The binder covers a mostly helical surface of an ECF-subfamily RNA polymerase sigma-70 factor from Sphingomonadaceae. One stretch of this surface presents a cluster of arginines and a tyrosine, while another presents leucines flanked by polar and acidic residues.

The target sequence is: MLETCSDSAINAENRPSSCGDEAGETKRRLVRTELAYCYQRYRSMATRRLRDEIMADDAMQTFALKALEHFEQLRDAEAVQAWLRRLFEATLIDLGTRCQRDVASGRPNAAEL

The binder is a 120-residue nanobody, which starts as: QVQLQESGGGLVQAGGSLRLSCAASGSFKFMLEMDWDRQAPGKQRELVATIIGGSKTNYADSVKGRFTISRDNAKNTVYLQMNSLKPEDTAVYYCNALIFLSGGTLGVYWGQGTQVTVSS

The two are predicted to dock like this:
């Protein structure tokens, strides 16, 4: 059974200032904090799904970087955990699809980089 | 153990320039994201500049066009070039980073801070 990192401690403190010049940076800092808080749980999920520690670490790096680079897609602070979960799932699916295509086609997989 | 060490702070006249450095040391894979924050006496800490991955940068509106964040991966160092300094830029500047550690852990690390004082 997979558990979310949405437990408890974040809800009351997830009210960044939504006005002013720094609203986008408030979202990015929220994403950074949530990633650090939930990282080990997501890494455990990735390891179980991919059955490969190296691929799991690659997936986690890809996931974290995408979240930090695309934080503007987060509509509001209260959605950060759901948004991260969707991004994580998409990352694992994309990586799994590339691995299947690489095996079938004989191309090297992305783990080289 | 990862440690961040800031340097380059000091006293400068308004209109002048300073370059802050933040060197990362210890056992880690790489820094995903590095920020400069600042805190003036009696005020809340505020984000000044961010560099994400190798190249995506963001700045607080109060410093856009005057400050530039950059990184040198060979030296594990992030820089903040501060031009056209104003008295309002007076603060302690803190480096902080989101770092992948060896062993598959992700953590946030902070430096001790470096004082920047801009006199009129």
């Amino acid at each position: 059974m997979l558990e979310t990192c949405s437990d408890s401690a974040i809800n009351a403190e997830n009210r960044p200032s939504s006005c002013g010049d720094e609203a986008g940076e408030t979202k990015r800092r929220l994403v950074r904090t949530e990633l650090a808080y939930c990282y080990q749980r997501y890494r455990s999920m990735a390891t179980r799904r991919l059955r490969d520690e190296i691929m799991a670490d690659d997936a986690m790096q890809t996931f974290a970087l995408k979240a930090l680079e695309h934080f503007e897609q987060l509509r509001d602070a209260e959605a950060v955990q759901a948004w991260l979960r969707r991004l994580f799932e998409a990352t694992l699916i994309d990586l799994g699809t590339r691995c299947q295509r690489d095996v079938a086609s004989g191309r090297p997989n992305a783990a080289e980089l | 153990q990862v440690q961040l060490q800031e340097s380059g702070g000091g006293l400068v006249q308004a209109g002048g320039s300073l370059r802050l450095s933040c060197a990362a040391s210890g056992s880690f894979k790489f820094m995903l994201e590095m920020d400069w924050d600042r805190q003036a006496p009696g005020k809340q800490r505020e984000l000044v500049a961010t560099i994400i991955g190798g190249s995506k940068t963001n700045y607080a509106d109060s410093v856009k066009g005057r400050f530039t964040i950059s990184r040198d991966n060979a030296k594990n160092t992030v820089y903040l070039q501060m031009n056209s300094l104003k008295p309002e830029d007076t603060a302690v500047y803190y480096c902080n980073a989101l770092i992948f550690l060896s062993g598959g852990t992700l953590g946030v690390y902070w430096g001790q801070g470096t004082q920047v004082t801009v006199s009129s």

Numbering is sequential along each chain and follows no antibody scheme. All structures and binding outcomes here come from computation, not laboratory measurement. Each mutant is made from, and compared with, the working design, meaning the best binder so far.

## Mutant 1: G54S+G104P

Binder G54 in CDR2 has no steady target contact, while G104 in CDR3 makes a backbone hydrogen bond to target Q40. Is G54S+G104P predicted to bind more strongly?

Prediction: Yes, it appears stronger, and both changes are kept. P104 retains the hydrogen bond and now rests against target R43, while S54 still makes no lasting contact. Proline may also stiffen the loop usefully, though neither change is tested alone.

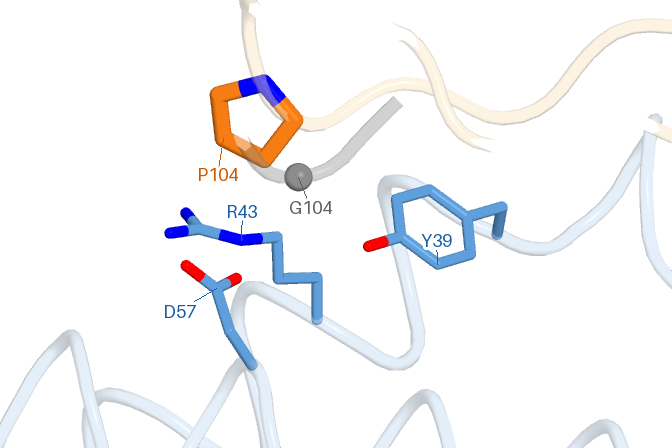
G104P is shown with the old side chain gray, the new one orange, and target Y39, R43 and D57 blue. These views use one predicted model apiece and draw its polar contacts as dashes; the discussion ignores those that don't recur across predictions.

## Mutant 2: D35S+G53K

Binder D35 in CDR1 forms salt bridges with target R29 and R32, and G53 in CDR2 grazes target L65. Does D35S+G53K improve on the working design?

Prediction: No, computed binding declines. S35 only brushes target R28 and R32, and K53 remains marginal. Binder S54 gains a hydrogen bond to target E69, but binder K56 and V108 lose packing. Removing a negative charge beside the arginines is the likeliest cost.

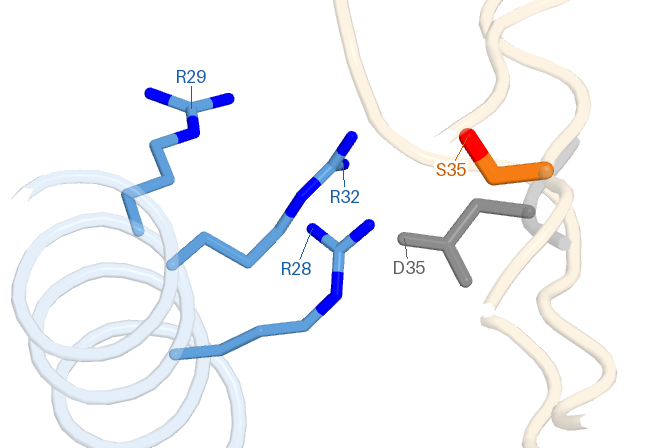
D35S is shown with target R28, R29 and R32.

## Mutant 3: E33D+D35N

In CDR1, binder E33 lies against target R28 and L68 and pairs with R32, while binder D35 bridges to target R29 and R32. Where does E33D+D35N stand relative to the working design?

Prediction: Behind it in modelled binding. D33 forms salt bridges with target R28 and R32, but N35 offers just a hydrogen bond to R28. Asparagine is close to aspartate in size, so the missing charge is a plausible cause.

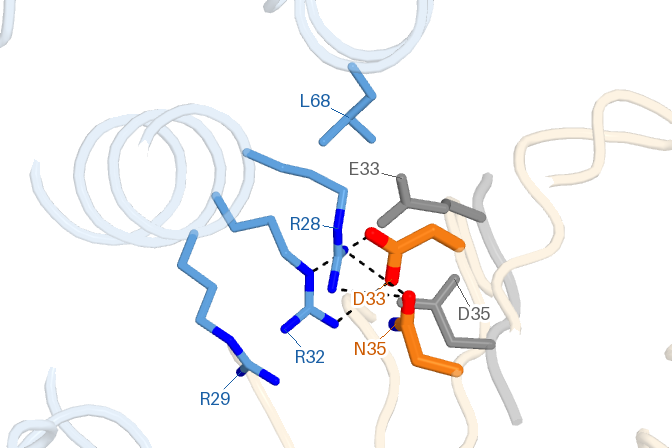
E33D+D35N is shown with target R28, R29, R32 and L68.

## Mutant 4: L32W+V108D

Binder L32 in CDR1 sits against target L65, and V108 in CDR3 against target R32. Does L32W+V108D make the binder less effective?

Prediction: Yes, it is expected to be far less effective. The binder cannot be placed reliably, so no new contacts can be read. Tryptophan may be too bulky, or aspartate may be poorly accommodated where valine packs, but both ideas are conjecture.

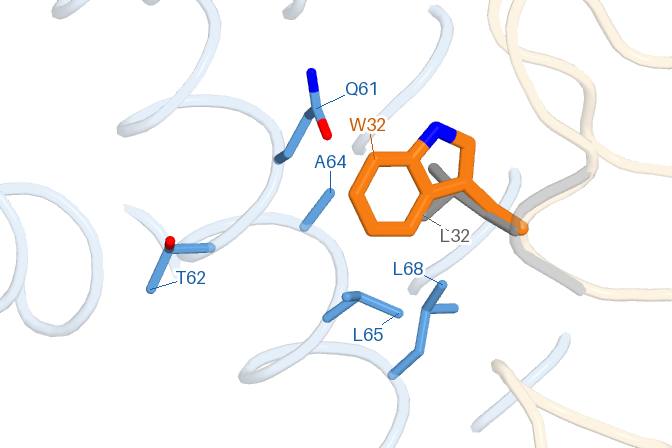
L32W is laid onto the earlier design's pose, beside target Q61, A64, L65 and L68.

## Mutant 5: F30M

Binder F30 in CDR1 leans on target Q61. Is F30M likely to strengthen binding?

Prediction: No, it is probably neutral, and F30 stays. Methionine packs against the same glutamine, suggesting that this contact does not need an aromatic ring.

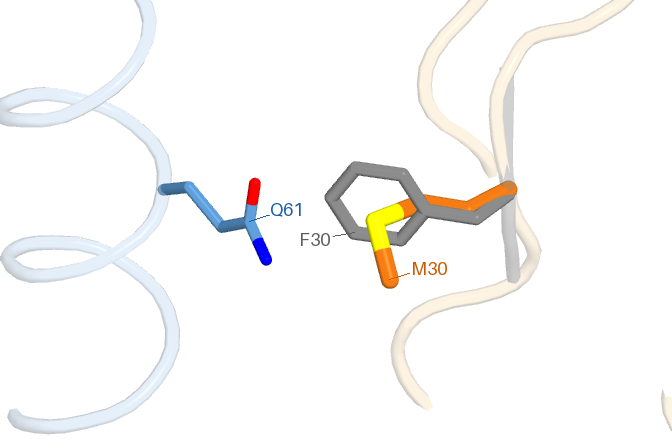
F30M is shown with target Q61, the old binder laid onto the new pose.

## Mutant 6: I52K+A97K

Binder I52 in CDR2 nestles against target R28, L68 and E69, while A97 in CDR3 just reaches target R32. Is I52K+A97K predicted to bind more strongly?

Prediction: No, it appears far weaker. K52 has no steady contact, and K97 hardly engages R32. Hydrogen bonds appear elsewhere, but binder K29 loses its salt bridge to target D57, and binder K56 its hydrogen bond to target E69. Lost hydrophobic packing and added positive charge near arginines could both contribute.

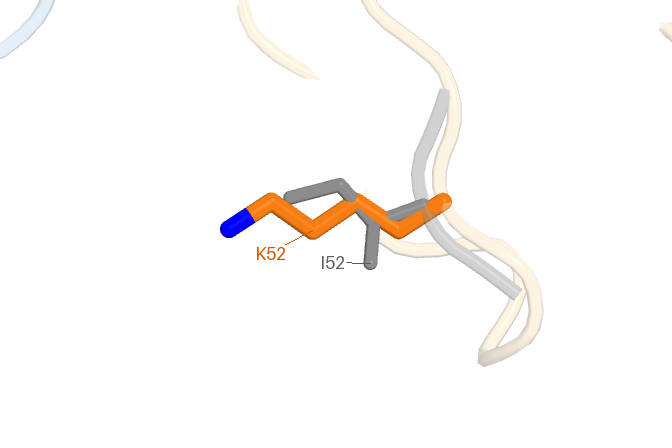
I52K is shown with the old binder laid onto the new pose and no target residue close enough to draw.

## Mutant 7: L32I+T105R

Binder L32 contacts target L65, while T105 in CDR3 skims target Y39 and Q40. Compared with the working design, does L32I+T105R bind better?

Prediction: Yes, computed binding improves, and both changes are carried forward. I32 fits against target A64, L65 and L68, although binder L98 loses its packing on L68. R105 stays peripheral. Isoleucine's different branching may suit this hydrophobic patch, but the pairing leaves the credit unassigned.

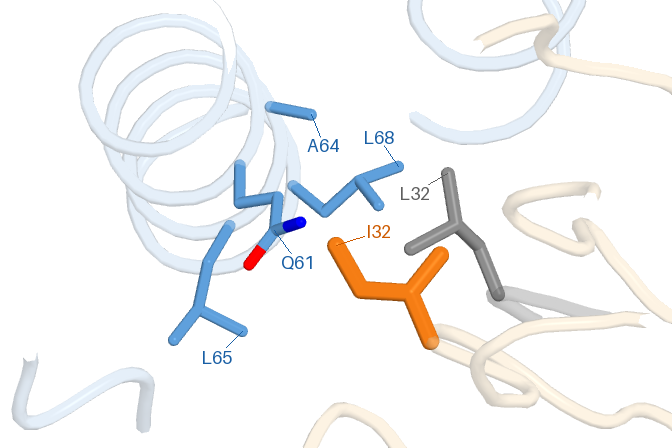
L32I is shown with target Q61, A64, L65 and L68.

## Mutant 8: K29R+K56Y

Binder K29 in CDR1 pairs with target D57. Binder K56 in CDR2 packs against target E69, hydrogen-bonds to its backbone and forms a salt bridge with target E72. Where does K29R+K56Y stand?

Prediction: Behind the working design in expected binding. The new arginine keeps the bridge to D57, but Y56 only grazes target E69 and F71. A neutral ring probably serves this acidic patch less well than a flexible, positive lysine.

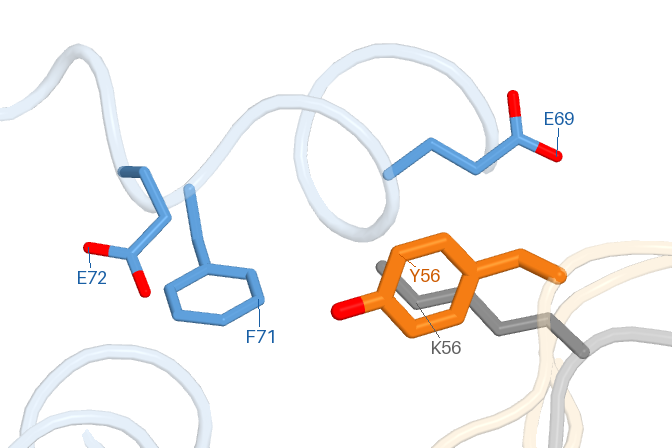
K56Y is shown with target E69, F71 and E72.

## Mutant 9: F30R

The ring of binder F30 rests on target Q61. Does F30R make the binder less effective?

Prediction: No, it is modelled as about equally effective, and the change is not kept. The pose shifts, and R30 hydrogen-bonds to Q61. A polar contact seems able to stand in for the packing.

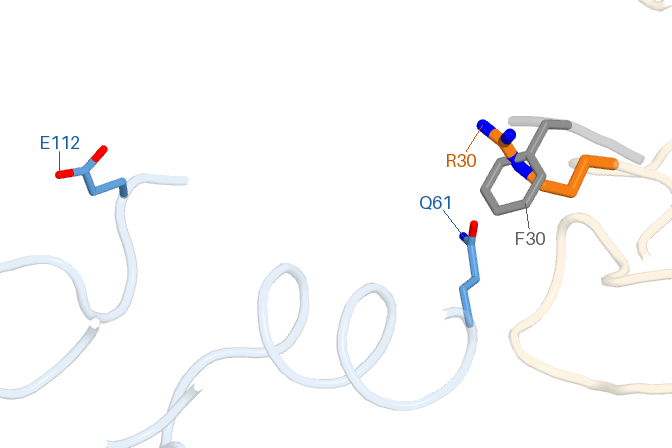
F30R is shown with target Q61 and E112.

## Mutant 10: F30S

Serine is much smaller than binder F30, which lies against target Q61. Is F30S likely to strengthen binding?

Prediction: No, it is probably neutral, so F30 remains. S30 scarcely reaches Q61. With methionine, arginine and serine all tolerated, this side chain seems to contribute little.

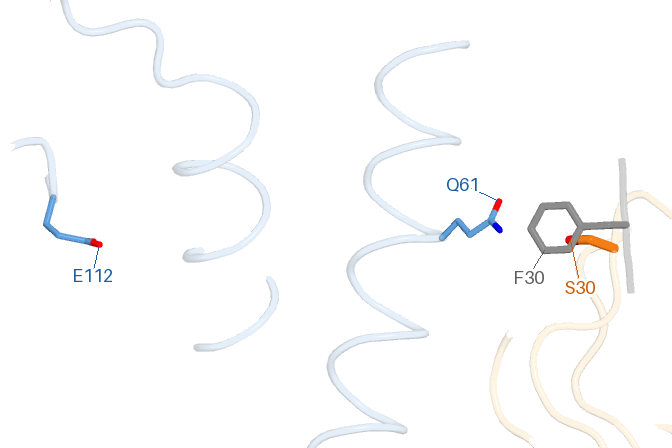
F30S is shown with target Q61 and E112.

## Mutant 11: F100Y

Binder F100 in CDR3 sits among target Y39, M60, Q61 and A64. Is F100Y, which adds a hydroxyl, predicted to bind more strongly?

Prediction: No, it appears weaker. Y100 packs against and hydrogen-bonds to target Y39 and D57, but leaves M60, Q61 and A64. Binder T50 and L106 also lose contacts. The new hydrogen bonds may not repay the cost of taking a hydroxyl out of water.

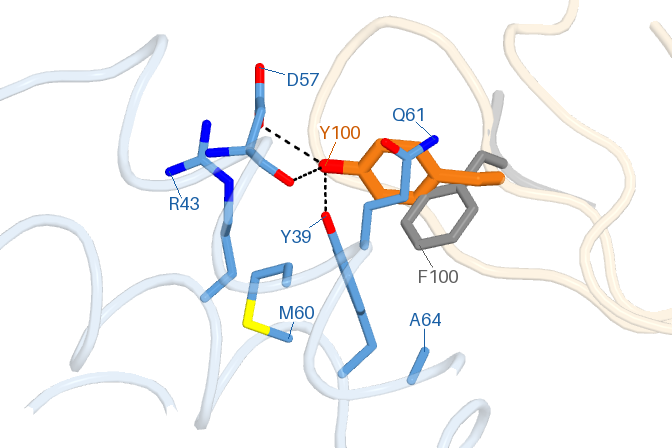
F100Y is shown with target Y39, D57, M60, Q61 and A64.

## Mutant 12: I52M

In the working design, binder I52 packs against target L68. Does I52M improve binding?

Prediction: No, modelled binding declines. M52 only brushes target R28, and the pose shifts. Binder L98 and P104 gain packing, while binder K29, F30 and I32 lose contacts. Hydrophobicity alone seems insufficient here, and isoleucine's compact, branched shape may help seat the binder.

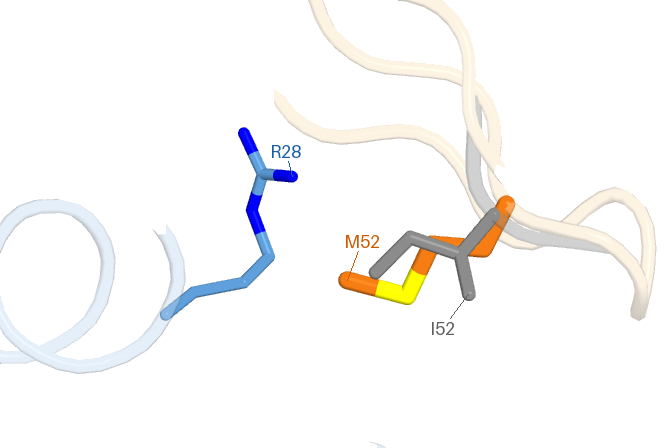
I52M is shown with target R28, the old binder laid onto the new pose.

## Mutant 13: Y109L

Binder Y109 in CDR3 has no lasting contact with the target. Where does Y109L stand relative to the working design?

Prediction: About level in computed binding, and Y109 stays. Leucine makes no steady contact either, which probably explains the indifference.

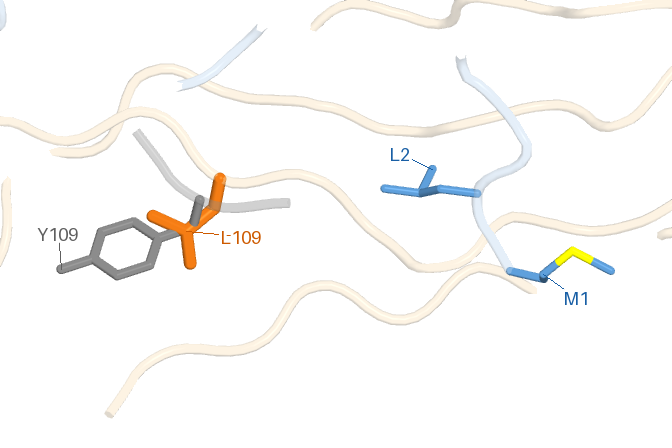
Y109L is shown with target M1 and L2.

## Mutant 14: D35Y+N96S

Binder D35 forms salt bridges with target R28, R29 and R32, and binder N96 in CDR3 hydrogen-bonds to R32. Does D35Y+N96S make the binder less effective?

Prediction: Yes, it is predicted to be far less effective. Both new residues hydrogen-bond to target R32, and Y35 lies against R28 and R32, but its position no longer supplies salt bridges. The pose shifts, and binder K29, E33 and T50 lose contacts. Lost charge and added bulk probably both matter.

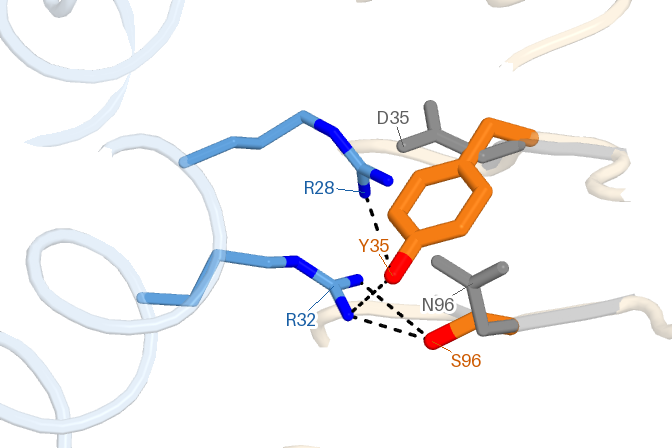
D35Y+N96S is shown with target R28 and R32, the old binder laid onto the new pose.

## Mutant 15: E33D+F100L

Binder E33 pairs with target R28 and R32 and touches L68, while binder F100 contacts target Y39, M60, Q61 and A64. Is E33D+F100L likely to strengthen binding?

Prediction: No, it is probably neutral, and neither change is kept. In a shifted pose, D33 preserves the salt bridges and L100 still meets Y39 and Q61. Each smaller residue retains its predecessor's chemistry, which may be enough. This also hints that D35N is the costlier change in mutant 3.

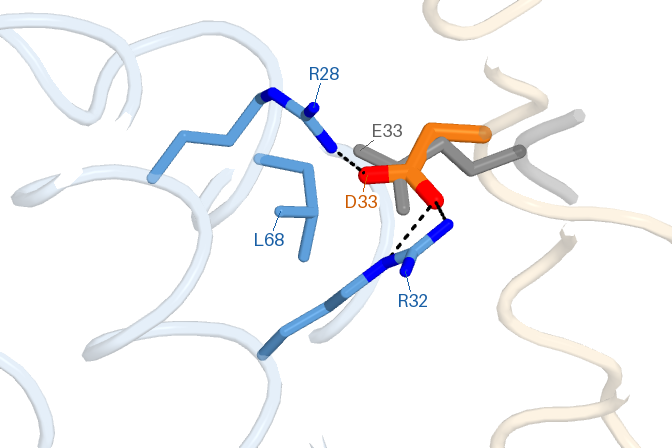
E33D is shown with target R28, R32 and L68.

## Mutant 16: D35W+L98F

Binder D35 pairs with target R28, R29 and R32, and binder L98 in CDR3 rests on R32. Is D35W+L98F predicted to bind more strongly?

Prediction: No, it appears far weaker. W35 lies against target R32, and F98 reaches target R32, L35 and L68. The pose shifts, however, and binder framework residue D37 also loses its salt bridge to target R29. Aromatic packing apparently cannot replace the charge pairing.

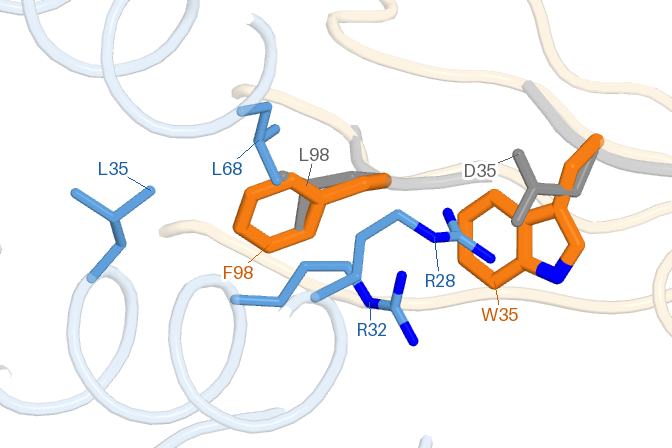
D35W+L98F is shown with target R28, R32, L35 and L68, the old binder laid onto the new pose.

## Mutant 17: R105G

Binder R105 in CDR3 lightly touches target Y39 and Q40. Does R105G improve on the working design?

Prediction: Yes, computed binding improves, and the change is kept. G105 touches the same residues just as lightly, so contacts do not explain the gain. Glycine might ease the turn beside binder P104, or dropping a positive charge might help near an arginine-rich surface.

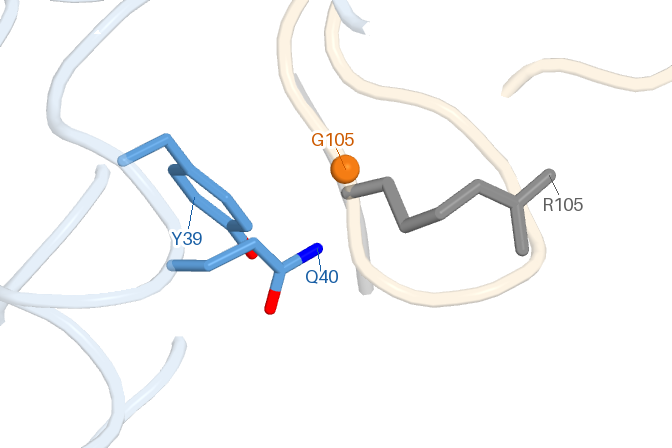
R105G is shown with target Y39 and Q40.

## Mutant 18: F100Y

With G105 now in the loop, binder F100 still sits among target Y39, M60, Q61 and A64. Where does F100Y stand against this working design?

Prediction: Behind it in expected binding. Y100 hydrogen-bonds to target Y39 and D57 and this time stays against Y39, M60 and Q61. It loses A64, however, and binder P104 comes away from target R43. The site again seems to prefer a nonpolar side chain.

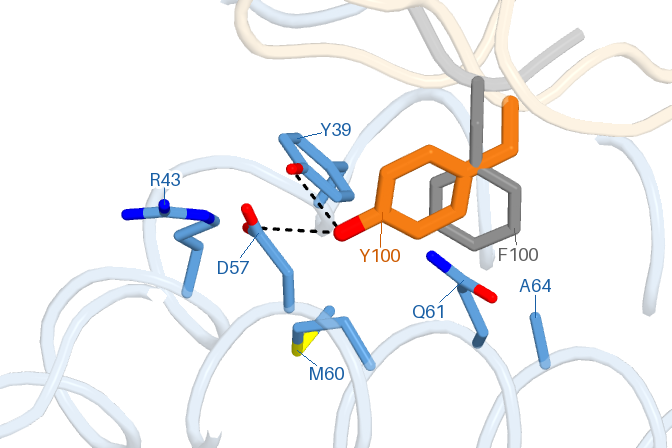
F100Y is shown with target Y39, R43, D57, M60, Q61 and A64.

## What the target asks of a binder

The best design overall is mutant 17, which carries L32I+G54S+G104P+T105G relative to the start. It is predicted to bind far better than the starting nanobody, and its interface is modelled with confidence.

Its sequence is: QVQLQESGGGLVQAGGSLRLSCAASGSFKFMIEMDWDRQAPGKQRELVATIIGSSKTNYADSVKGRFTISRDNAKNTVYLQMNSLKPEDTAVYYCNALIFLSGPGLGVYWGQGTQVTVSS

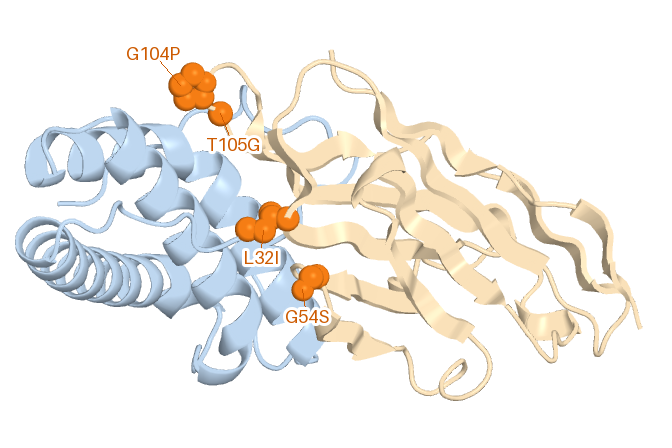
The final complex is shown with the target pale blue, the binder pale orange, and side chains that differ from the start as orange spheres.

The predictions favor acidic binder residues at 33, 35 and 37, facing target R28, R29 and R32. Position 33 appears to accept either acid. Every mutant that replaces D35 falls behind, most sharply those with aromatic replacements, although each carries a second change. Binder K29 and K56 complement the target's acidic residues D57 and E69.

Around these charges, the predictions favor well-fitted nonpolar side chains: isoleucine at binder position 32 against target A64, L65 and L68, isoleucine at 52 against L68, and phenylalanine, or possibly leucine, at 100 beside target Y39. In CDR3, the favored design has proline at 104 and glycine at 105, though only the glycine is tested alone, against arginine. Binder positions 30 and 109 tolerate the changes tried without gaining from them.

The predictions argue against tyrosine at binder position 100 and methionine at 52. Paired changes also caution against lysines at 52 and 97, tyrosine at 56, and tryptophan at 32 combined with aspartate at 108. On this surface, a new hydrogen bond or a larger ring is not expected to help if it displaces a matched charge or a snug hydrophobic contact.